# A helical minibinder on the surface of S100-G

The starting design was a 64-residue minibinder with two helices, modeled against protein S100-G, a calcium-binding protein, from Anura (frogs and toads).

Target sequence: MAANLEQQIIQLIGTFKKYAGKDGDSSSLNQAELTEMAMKEFPSLCKNEKKDEILKGVFGKMDMDGDKKVTFDEFAMFFCFITIALEGNLNK

Starting binder: SRRLRRKLRSLKEDKRRVEREIEEVERRGGGSKMELRILNMMLAALEFLIVLIEAMIEEEEDNN

Structure prediction before any mutation:
């Protein structure tokens, strides 16, 4: 689907909220929800036998406050660095 | 695929550089909290991509 930039942003937020918990402000992911999102949104990931170990480490680095939750702000920053790394190299 | 393996090598080199930068900041006596936060987020992104690219390479090999 050829979405404009506004639609892409809304879809990214919607994807995050699709996997986030059910409290009245669905602004965070726990580890299980992050893992589910990674597997469904990046299906090739299932081929790597180390995926569970790596995703646990990724969650730990994203969960900066240690409260077992990743906020949308943390997710957005993570997504930004993924995008930069795919386009080129970080810290050139 | 040559392109995927080249990208994987580049990501692994970047990961080593970020890891060394984290060690340097920690050795210097902790640096700023924001600096370590940014570096750890970069590392998380690199580790995720390495796993994803490895999976894509394996997927290509299994289809042959």

The second helix formed nearly the whole interface. Its Met41, Ala44, Ala45, Phe48 and Leu49 lay along a nonpolar surface around target Phe78, Phe81 and Ile82, while its Glu47 and Asp62 made salt bridges to target Lys61 and Lys47, respectively. From the first helix, Ser10 hydrogen-bonded to target Asn89.

All structures and effects on binding described here were computed, and none was tested by experiment. Each round altered the best design so far, called the template, and was judged against it.

## The middle and end of the second helix

Round 1 combined A45V and E47T, which were predicted to destabilize the complex severely. Binder Ala45 had nestled among target Phe78, Phe81 and Ile82, and binder Glu47 had paired with target Lys61. The variant could not be placed reliably, so its contacts were unknown. Crowding by the branched valine, loss of the salt bridge, or both may have been responsible.

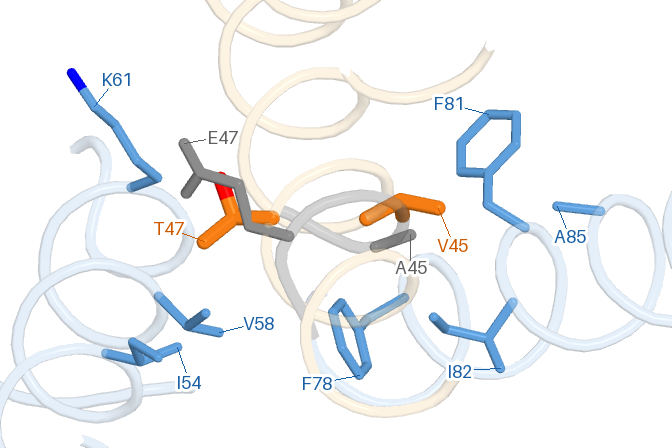
A45V and E47T near target Lys61, Phe78, Phe81 and Ile82, with old side chains in gray, new ones in orange and target residues in blue. Here and below, any dashes link polar atoms that lie close in one sampled model; the text goes by what most predictions agree on, which may be fewer bonds.

With E58I in round 2, predicted binding improved. Near the end of the helix, the glutamate had only grazed target Lys47 and Asn48, whereas isoleucine rested against that lysine, probably using the hydrocarbon part of its side chain. Binder Ala55 shifted from target Lys47 to Ser44, and binder Val51 left target Leu45. This design became the template.

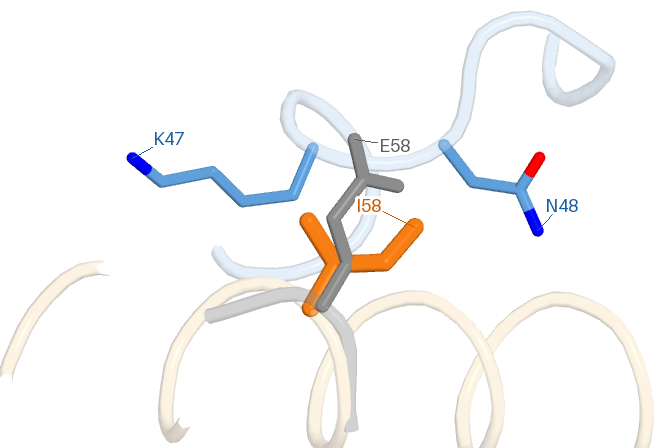
E58I beside target Lys47 and Asn48.

## The pocket between target Met62 and Phe81

Round 3, M41K with L43V, ranked far worse. Binder Met41 had reached target Met62, Glu74, Met77, Phe78 and Phe81, but lysine retained only Met77 and Phe81. Valine at 43 still touched target Lys61. A charge in this largely nonpolar pocket was the likelier cause, although the changes were not separated.

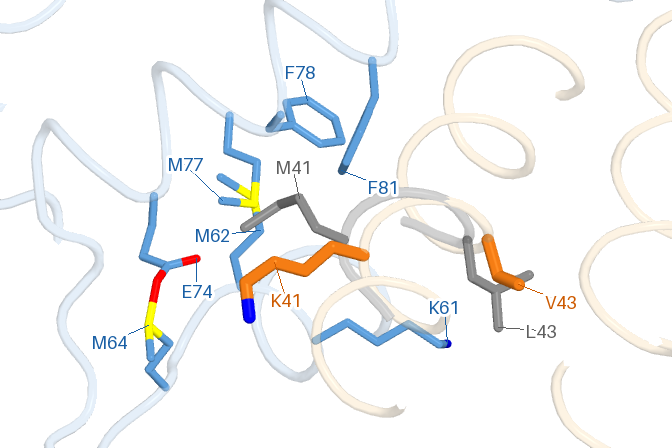
M41K and L43V with target Lys61, Met62, Met77, Phe78 and Phe81.

M41I and F48L, in round 4, were predicted to be highly damaging. The isoleucine fell short of target Met62, and the leucine lost the phenylalanine's contacts with target Leu55 and Ile82. Binder Val51 also lost its backbone hydrogen bond to target Asn48. Both replacements were hydrophobic, which suggested that reach and shape also mattered at one or both sites.

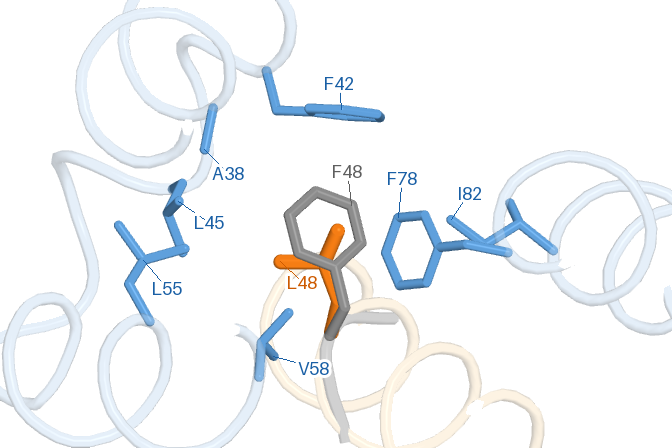
F48L among target Phe42, Leu45, Leu55, Phe78 and Ile82.

In round 5, M41F and L52V sharply reduced predicted binding. Phenylalanine kept the methionine's partners and added target Met64. Further along the helix, valine kept target Phe42 but lost Leu45. These modest differences did not explain so large a fall, though a rigid ring may have fitted poorly where a flexible chain had lain.

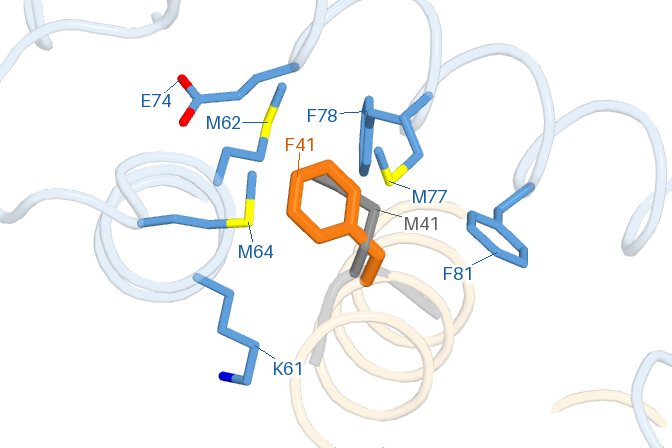
M41F amid target Met62, Met64, Met77, Phe78 and Phe81.

Round 6 tested M41R alone, and by the model the design was much less likely to bind. Like lysine, arginine held on to target Met77 and Phe81 while giving up Met62, Glu74 and Phe78. This isolated the importance of position 41 and implied that a long charged chain could not stand in for methionine.

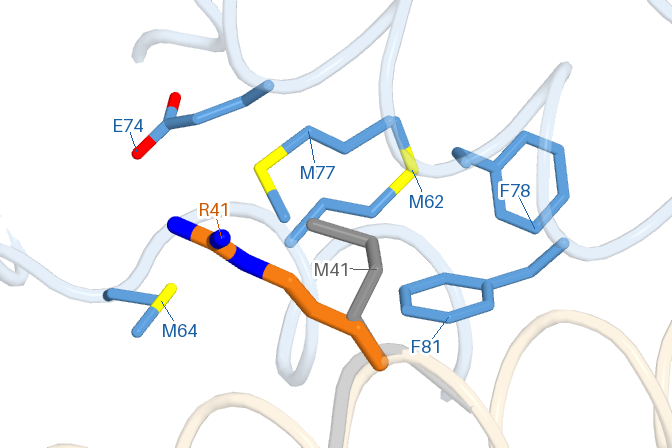
M41R with target Met62, Glu74, Met77, Phe78 and Phe81.

The pairing of R37M and M41Y in round 7 ranked worse. Methionine at 37 lay against target Met64, as arginine had. Tyrosine hydrogen-bonded to the backbone of target Met62 and gained Met64 but lost Glu74, while binder Ala45 parted from target Phe78. The ring may have disturbed the seating of the helix, but neither change could be blamed alone.

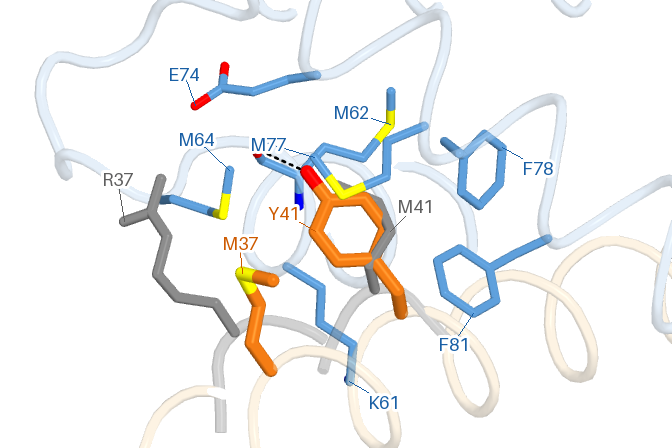
R37M and M41Y near target Met62, Met64, Glu74 and Phe78.

## The borders of the nonpolar surface

Round 8 introduced I38D and A55S, and predicted binding was reduced. Aspartate stayed beside target Phe81, offering a charge where isoleucine had offered a nonpolar surface. Serine kept target Ser44, lost Leu45 and hydrogen-bonded to Asn48, while binder Glu54 lost its own bond to that asparagine. Either polar replacement could have been costly.

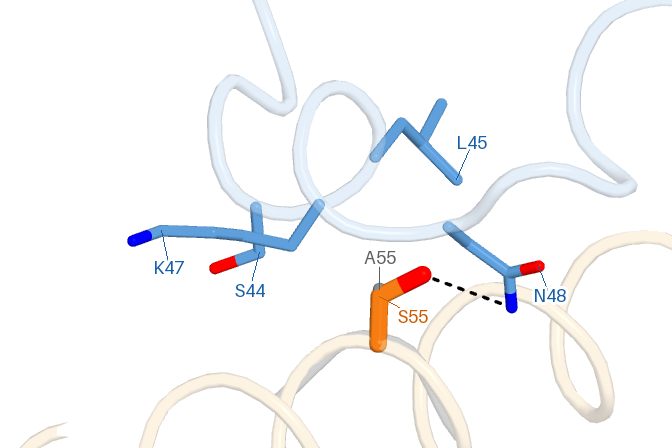
A55S beside target Ser44, Leu45, Lys47 and Asn48.

L43F and L49A were predicted to be tolerated in round 9, with no clear gain, and were not kept. Position 43 still met target Lys61, whereas alanine at 49 lost target Ile82 and Ala85 and retained only Leu86. The salt bridge from binder Glu47 also disappeared. New hydrogen bonds, from binder Lys7 to the backbone of target Ala85 and from binder Asn40 to target Lys61, may have compensated.

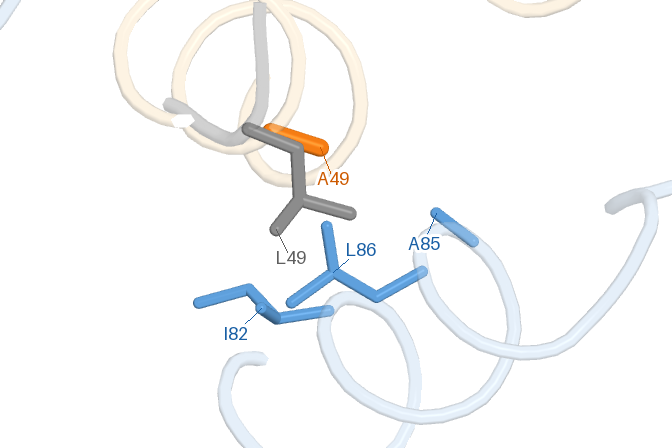
L49A facing target Ile82, Ala85 and Leu86.

R37K, in round 10, left predicted binding essentially unchanged. Lysine preserved both the arginine's positive charge and its contact with target Met64, so the interface had little to adjust to. The template kept arginine.

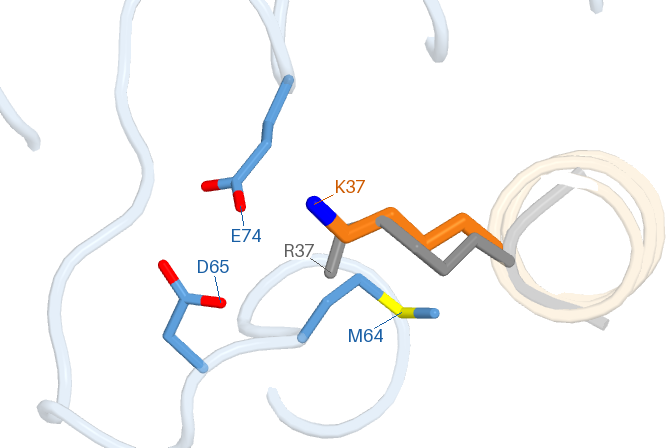
R37K near target Met64, Asp65 and Glu74.

## The first helix and the target's C-terminal end

Round 11 brought K7I and S10G, together predicted to be strongly advantageous. Binder Lys7 had hydrogen-bonded to the backbone of target Leu86, and isoleucine instead leaned on target Asn89. Position 10 only brushed that asparagine, whether as serine in the template or as glycine, but binder Asp14 gained a hydrogen bond to it. A nonpolar side chain at 7 and extra room at 10 may have let the first helix settle more favorably. Their separate contributions were unknown, and both entered the template.

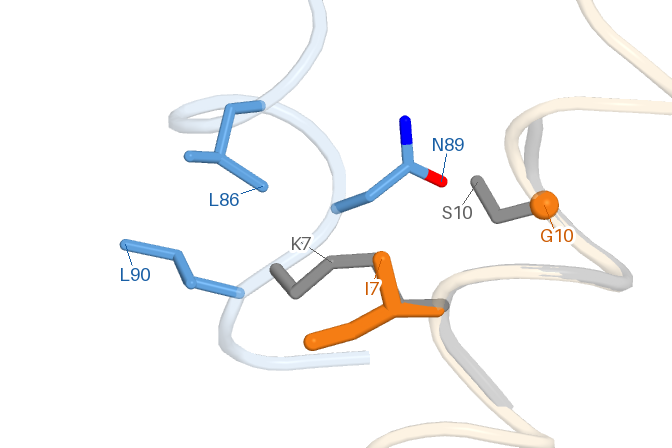
K7I and S10G with target Leu86, Asn89 and Leu90.

## Around target Lys61 and Phe81

M42R with E47D ranked about level with the new template in round 12 and was not adopted. Arginine lay against target Phe81 as methionine had, and the shorter aspartate still formed the salt bridge to target Lys61. Position 42 thus accepted a charge that its neighbor at 41 had not, presumably because it was more exposed.

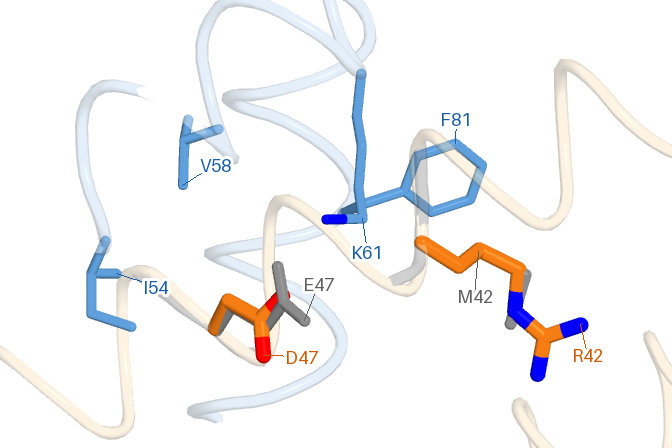
M42R and E47D near target Val58, Lys61 and Phe81.

In round 13, I38M made little difference to predicted binding, and the template stood. Methionine maintained the contact with target Phe81. Elsewhere, binder Leu46 gained target Ala85 and binder Met41 lost target Glu74. Either nonpolar side chain seemed adequate beside the aromatic ring.

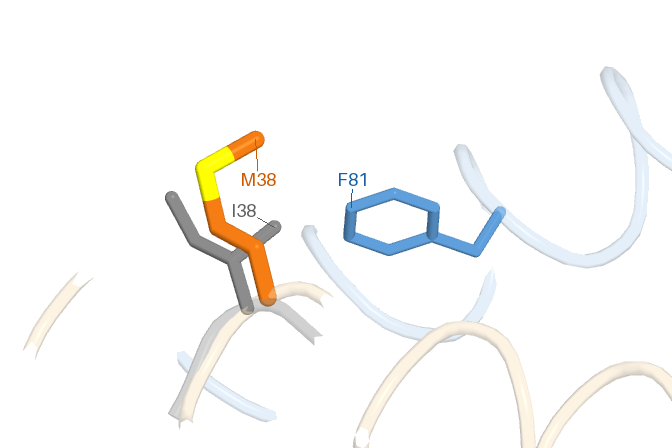
I38M beside target Phe81.

Round 14 joined R37I to L49A, a combination predicted to destabilize the complex. Isoleucine kept target Met64 but could not form the salt bridge that binder Arg37 made with target Asp65 in this template. Alanine again lost target Ile82 and Ala85. Since L49A had been tolerated earlier, the missing bridge was a plausible cause, but both the template and the accompanying change differed.

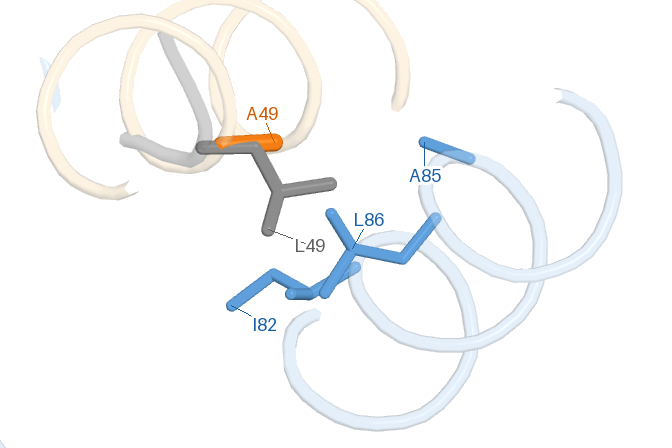
L49A with target Ile82, Ala85 and Leu86.

A45I, alone in round 15, ranked far worse. Isoleucine touched target Phe78, Phe81 and Ile82 just as alanine had, yet other contacts gave way: binder Leu11 with target Ala85, binder Ile38 with target Phe81, and the salt bridge from binder Arg37. The added bulk probably wedged the helix out of position, a reading consistent with the valine in round 1.

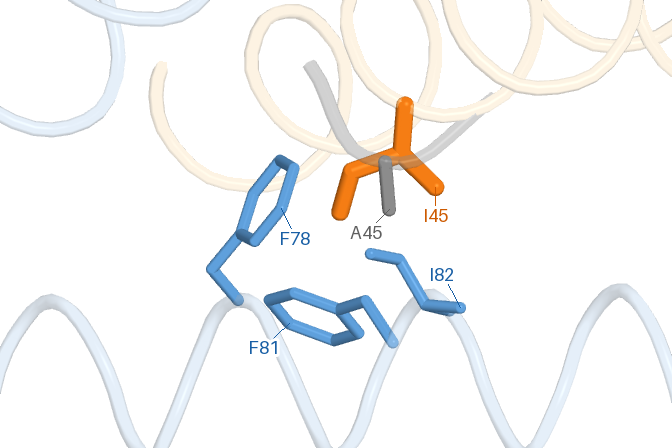
A45I against target Phe78, Phe81 and Ile82.

Predicted binding fell with M41W and L43Y in round 16. Despite its size, tryptophan reached only target Met77 and Phe81, and tyrosine at 43 left target Lys61 without finding a lasting partner. As in round 7, binder Ala45 lost target Phe78. The indole may have been too broad for the pocket, though its effect was not isolated.

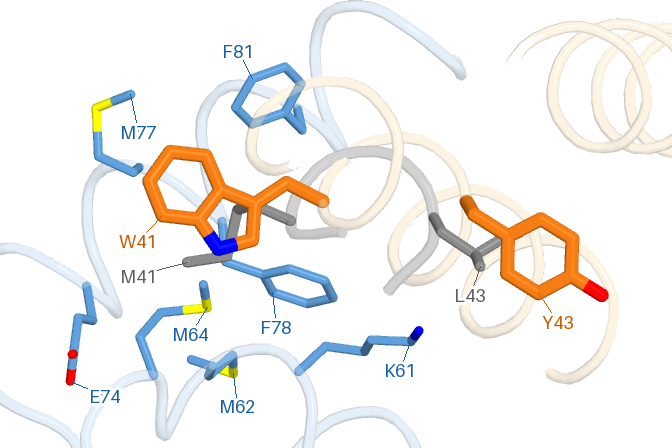
M41W and L43Y near target Lys61, Met62, Met77, Phe78 and Phe81.

N40Y, in round 17, was predicted to be neutral and was not retained. The asparagine had scarcely reached target Lys61, whereas tyrosine lay against both Lys61 and Met64 of the target. Extra contact at this edge brought no evident benefit.

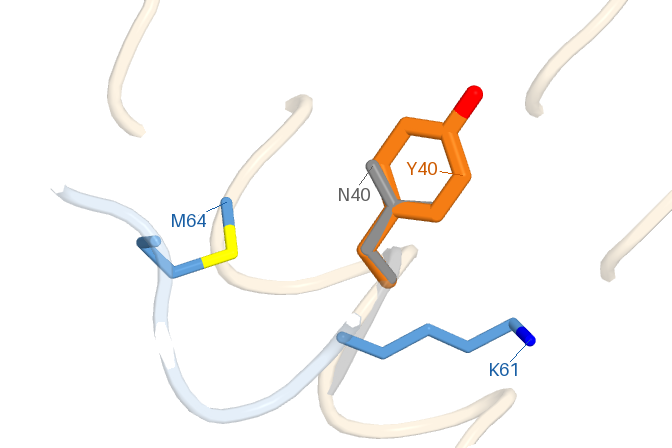
N40Y beside target Lys61 and Met64.

## The interface as a whole

The best design was the template from round 11, carrying K7I, S10G and E58I. It ranked far better than the starting design, and its interface was predicted with confidence.

Final binder: SRRLRRILRGLKEDKRRVEREIEEVERRGGGSKMELRILNMMLAALEFLIVLIEAMIIEEEDNN

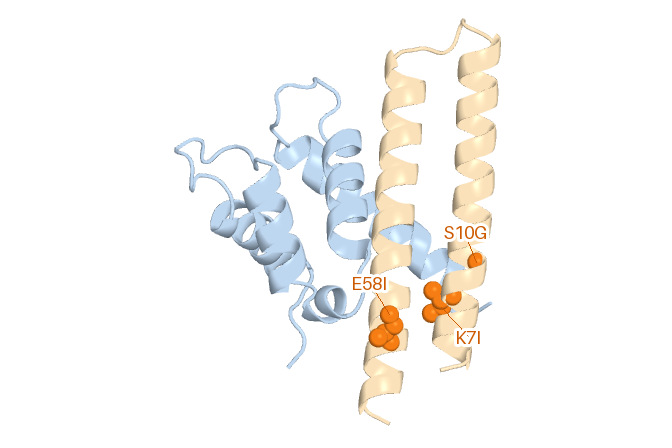
The final complex, with the target in pale blue, the binder in pale orange and the side chains changed from the start as orange spheres.

The predictions favored a binder whose second helix presented a closely fitted nonpolar face: flexible methionine at 41, small alanine at 45, and Ala44, Phe48 and Leu52 alongside, although these last three were never tested alone. Around that core, the preferred design paired binder Arg37, Glu47, Glu54 and Asp62 with target Asp65, Lys61, Lys50 and Lys47, respectively.

The predicted gains came at the margins, from isoleucine at 58 against target Lys47 and from Ile7 with Gly10 near target Asn89. Binder positions 38, 40, 42 and 43 accepted some substitutions without benefit. Above all, the predictions argued against charge at 41 and branched bulk at 45, and every design with a ring or a branched chain in place of binder Met41 also ranked worse.